Dihydrofolate reductase, here from a bacterium, is the enzyme that reduces dihydrofolate to tetrahydrofolate. The site addressed on it spans a lysine-rich helix and a nearby loop bearing arginines, prolines and an aspartate.

The target sequence: MTIIAALTRKGVIGRDNDMPWHISEESKQFKKLTLGGTLIMGRKTFESIDSRPLPRRKHIIVSRSMPDSDGIDVCRTLDEAVDKAREYGREIFCAGGAEIYRQFLPQAKRLYMSYVKQDFSGDTYFPHFDLNEWRVVKEEDQEAFVFVEYERKNPT

The starting design, an 88-residue minibinder: MIKIYEIDVKGEKEKFKELILKIIEKAKEQGLKAELEIISENEFRLFVYENEDDFHAFTFYLKDGILTIYEEDDYELLEEIIEEFKKQ

All structures and outcomes below were predicted by computer, not measured, and real binding may differ. Each candidate was made from, and compared with, the best design up to that point, called the reference. Swaps always refer to the binder.

## Candidate 1: E14Q, F55P, Y70L

Binder E14, in a helix, had no steady target contact. On the strands, F55 lay against target L35 and R56 with a backbone hydrogen bond to K31, while Y70 rested on target D50 and R52 and hydrogen-bonded to both.

The candidate was level with the reference by the score and was not kept. Q14 stayed off the interface, the proline retained only the backbone bond, and L70 kept the packing without the hydrogen bonds. New salt bridges to target K31 and R56 may have offset the losses.

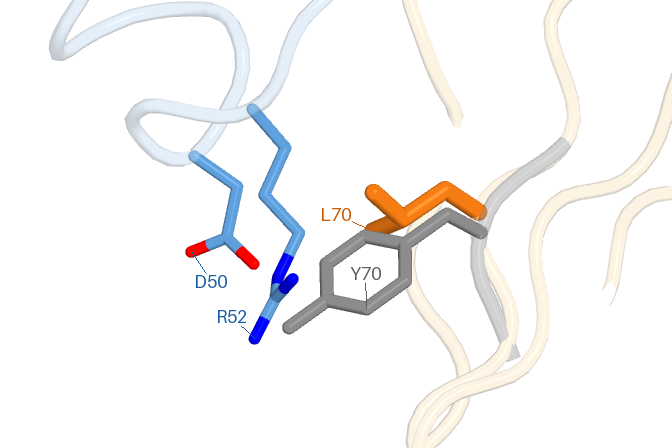
Y70L beside target D50 and R52, with the old side chain in gray, the new in orange and target residues in blue. Only one of the repeated predictions is pictured each time, with dashes for its possible hydrogen bonds; the text follows the consensus of the predictions, so the two can differ.

## Candidate 2: D53E, D73Q

Both swaps fell in binder loops. D53 only grazed target L35, whereas D73 leaned on target K28 and formed a salt bridge with K31.

By the score, nothing much changed, and the reference stood. E53 made no lasting contact. Q73 touched both lysines and hydrogen-bonded to K31, which suggested that a neutral polar group could stand in for the charge.

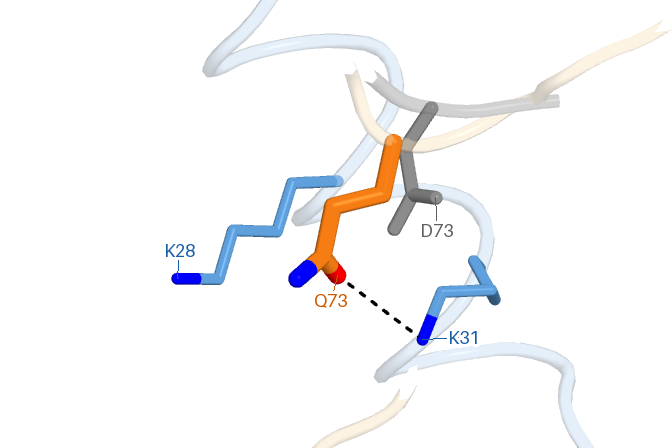
D73Q with target K28 and K31.

## Candidate 3: Y70R, E72I

These swaps replaced the tyrosine on target D50 and R52 and the loop residue E72, which lay against target K31 and L54 and paired with R57.

The result was inferior by the score, and the model could not place the binder with confidence. Isoleucine cannot form a salt bridge, and arginine might be repelled by target R52; either could have been responsible.

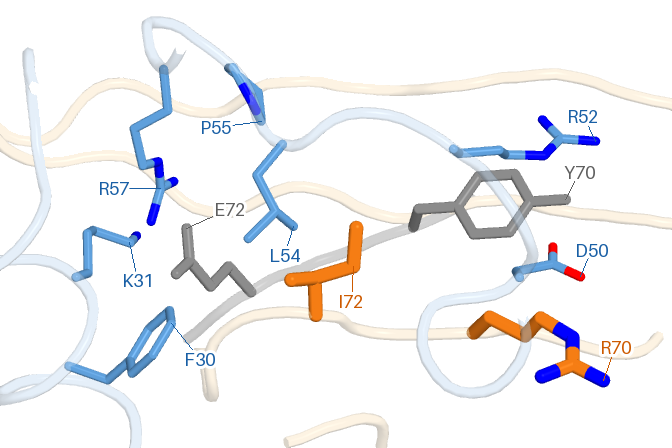
E72I and Y70R among target F30, K31, D50, R52, L54, P55 and R57.

## Candidate 4: D53W, E72L

Tryptophan replaced the aspartate that brushed target L35, and leucine replaced the glutamate paired with target R57.

This candidate was also inferior by the score, with no reliable docking arrangement. Losing the carboxylate at position 72 was a plausible cause, although the bulky tryptophan could have contributed.

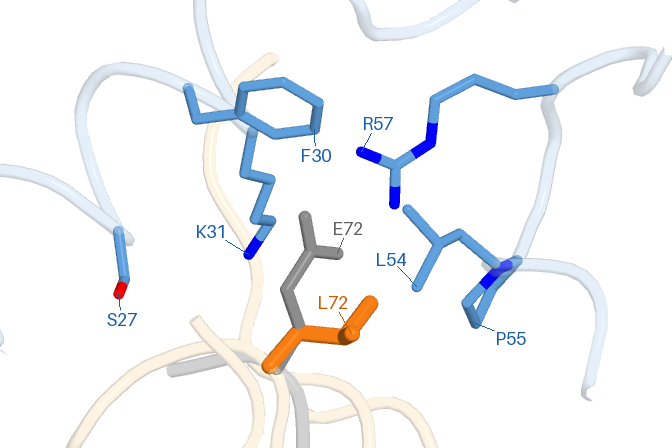
E72L near target S27, F30, K31, L54, P55 and R57.

## Candidate 5: F47L, Y49E, A57L

All three strand positions faced the target loop. F47 covered target P55 and R56, Y49 hydrogen-bonded to R56, and A57 touched P55.

The score marked the combination as inferior, and its position on the target was uncertain. Removing two rings while enlarging the alanine may have spoiled the surface that received the target's proline.

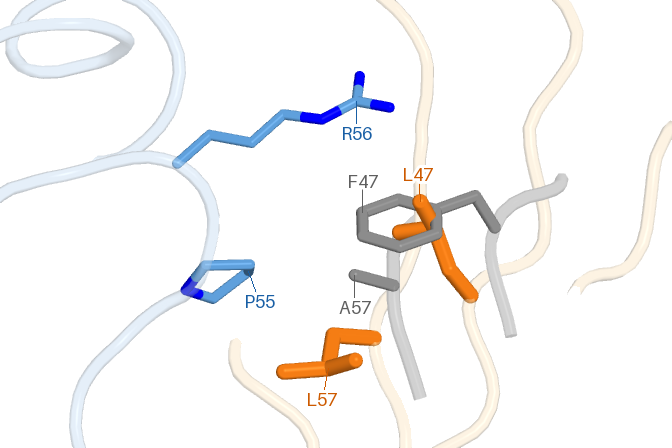
F47L and A57L opposite target P55 and R56.

## Candidate 6: F55L, D73M

Binder F55 had contacted target K31, L35 and R56, and D73 had met target K28 and K31.

The pair proved inferior by the score, and no trustworthy complex emerged. Candidate 1 had tolerated losing the phenyl ring, so suspicion fell more on methionine, which offers the lysines neither a charge nor a good hydrogen bond. Neither swap was tested alone.

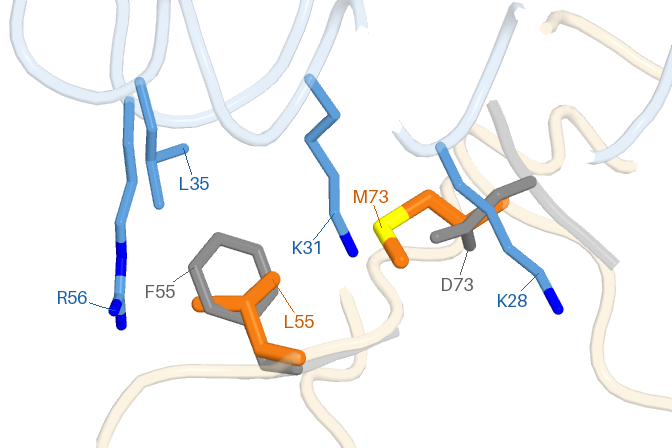
F55L and D73M, overlaid on the earlier design's pose, with target K28, K31, L35 and R56.

## Candidate 7: I23L, R45N, D73E

Binder I23 sat in a helix without steady target contact, R45 rested on target P55 from a strand, and D73 engaged target K28 and K31.

Superior by the score, this candidate became the reference. L23 remained off the interface, while N45 and E73 kept their predecessors' contacts. Binder E37 and D54 gained salt bridges to target R56 and K28, though binder A57 and D74 lost contacts. Shedding a positive charge near a basic surface may have helped, as may glutamate's longer reach, but the effects could not be separated.

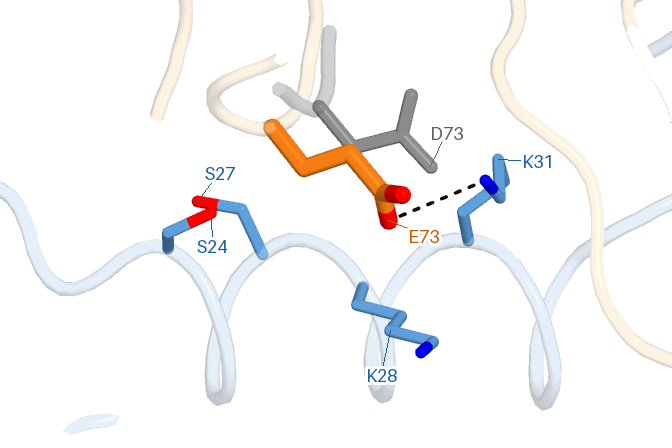
D73E beside target S24, S27, K28 and K31.

## Candidate 8: E6R, Y70L

E6, on the binder's first strand, had no steady partner. Y70 now packed against target D50 and R52, hydrogen-bonding only to D50.

The candidate was superior by the score, and both swaps were carried forward. R6 formed a salt bridge with target D50, and L70 preserved the packing. Binder K3 also reached target H22, while E37 lost its bridge. Since Y70L had appeared in a level candidate, the new charge pair was the likelier source of the gain, though this was not isolated.

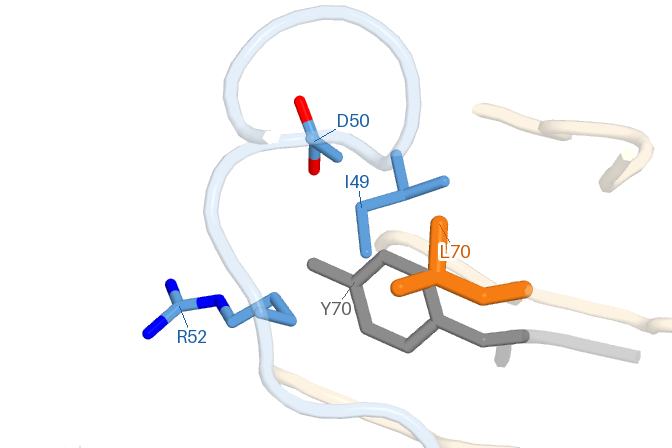
Y70L next to target I49, D50 and R52.

## Candidate 9: N45R, E50K

One swap restored arginine where N45 touched target P55. The other reversed the charge of binder E50, on the same strand, which had no regular contact.

The score showed no clear difference, so neither was adopted. R45 still touched target P55 and added a hydrogen bond to the backbone of P53, while K50 came near the like-charged target K28. Gains and losses elsewhere apparently balanced, and arginine at position 45 was evidently tolerable.

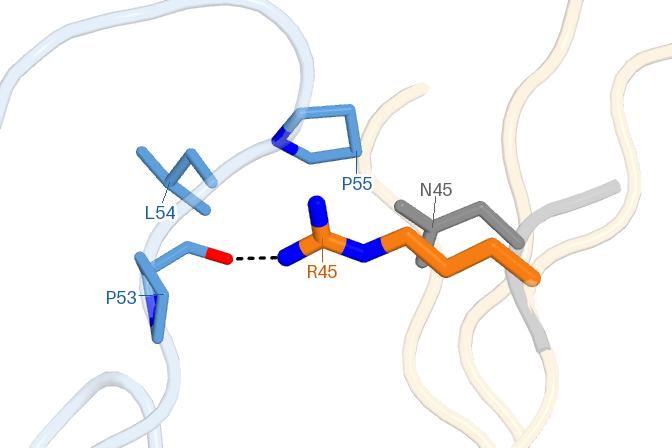
N45R along target P53, L54 and P55.

## Candidate 10: K3D, F47M

Binder K3, on the first strand, lay against target H22, and F47 covered target P55 and R56.

By the score, the candidate was inferior. D3 kept touching H22 and added a hydrogen bond, although binder D74 lost its own bond to that histidine. M47 scarcely reached P55 and R56, suggesting that a flexible chain was a poor substitute for a flat ring.

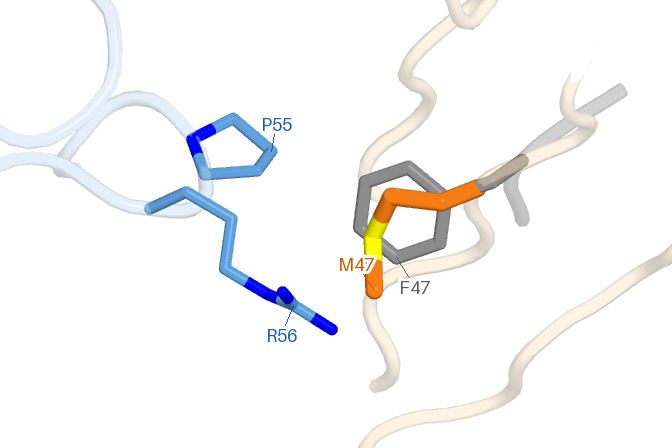
F47M facing target P55 and R56.

## Candidate 11: E71K, E73I

E71, on a binder strand, had no steady contact. E73 leaned on target K28 and paired with K31.

This candidate was far inferior by the score. K71 found no partner, and I73 packed against target S27, K28 and K31 without a salt bridge. Neighboring E72 also lost its contacts with target S27 and L54. Removing two acids and adding a lysine probably suited this basic region poorly.

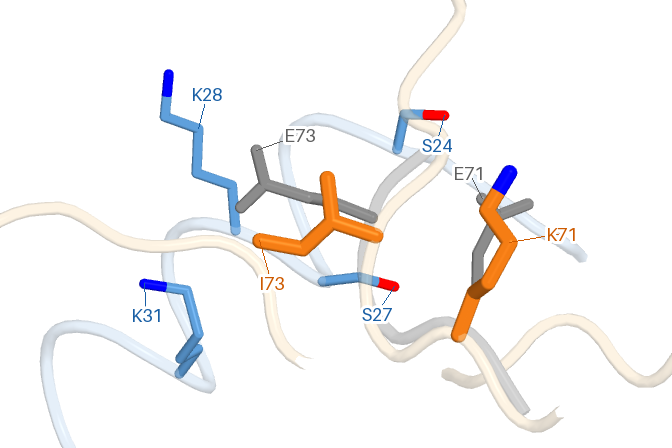
E73I and E71K with target S24, S27, K28 and K31.

## Candidate 12: F55Y, E72K

Binder F55 touched target K31 and L35, with a backbone hydrogen bond to K31. E72 touched target K31 and L54, paired with R57 and made a backbone hydrogen bond to S27.

The outcome was inferior by the score, and the binder shifted on the target. Y55 retained only L35, and K72 had no stable contact. Repulsion from target K31 and R57 was a likely explanation, though the added hydroxyl could not be excluded.

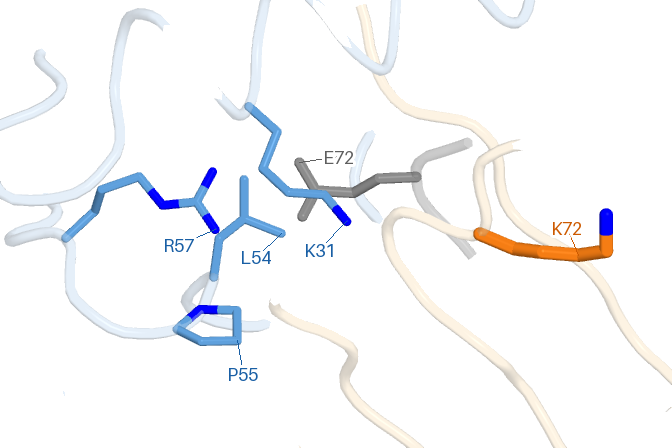
E72K near target K31, L54, P55 and R57.

## Candidate 13: Y49Q, E72H

These swaps replaced binder Y49, hydrogen-bonded to target R56, and E72, the partner of target R57.

The score placed the candidate far below the reference. Q49 lost steady contact, and H72 touched only target L54. Two adjacent target arginines had each lost a partner, which probably explained so inferior a result.

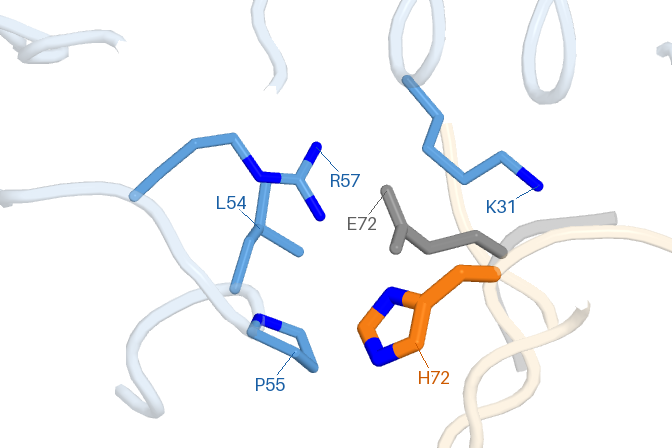
E72H among target K31, L54, P55 and R57.

## Candidate 14: R6L, E35A, E73Y

Each old residue formed a salt bridge: binder R6 with target D50, binder E35 with target R56, and binder E73 with target K31.

Together the swaps were inferior by the score. L6 and A35 made no steady contacts. Y73 spread over target S24, S27, K28 and K31 and hydrogen-bonded to K31, but the wider contact apparently could not repay the lost charge pairs.

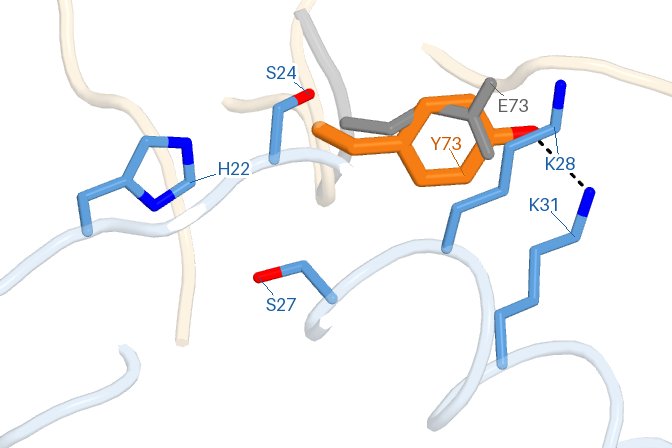
Y73 from the E73Y swap, with target H22, S24, S27, K28 and K31.

## Candidate 15: I2V, E50K

Binder I2, in the N-terminal loop, packed against target I49, while binder E50 had no steady partner.

The candidate was superior by the score and became the reference. V2 still touched I49, and K50 again approached target K28. Binder M1 reached target L54, and E73 added a salt bridge to K28. Both gains had also appeared in the level candidate 9, so the contacts did not explain the improvement.

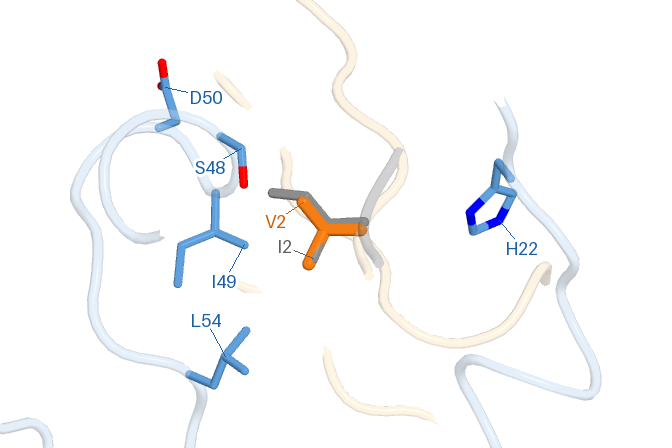
I2V beside target H22, S48, I49, D50 and L54.

## The resulting design

Candidate 15 was the best overall, carrying I2V, E6R, I23L, R45N, E50K, Y70L and D73E. It was far superior to the start by the score, with a confidently predicted interface.

Its sequence: MVKIYRIDVKGEKEKFKELILKLIEKAKEQGLKAELEIISENEFNLFVYKNEDDFHAFTFYLKDGILTILEEEDYELLEEIIEEFKKQ

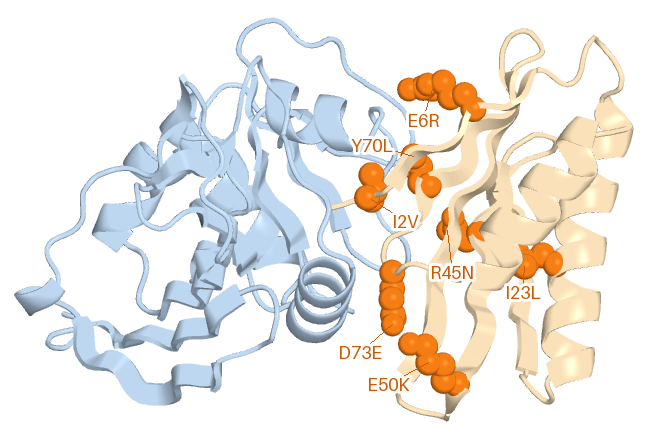
The final complex, with the target in pale blue, the binder in pale orange and side chains that differ from the start as orange spheres.

The predictions favored acidic binder residues facing the target's basic ones: E72 at R57, E73 at K28 and K31, D54 at K28, E35 at R56 and E43 at R52. Target D50 was suited by the opposite charge, supplied by binder R6. Among these pairs, the model favored close packing, with binder F47 on target P55 and R56, L70 on D50 and R52, F55 on L35, and M1 and V2 around I49. Binder Y49 added a hydrogen bond to target R56.

Although swaps were always tested in groups, the predictions consistently disfavored replacing binder E72 or removing the ring at position 47. At position 73 they favored glutamate, tolerated aspartate or glutamine, and argued against hydrophobic or aromatic side chains, even those that touched more of the target.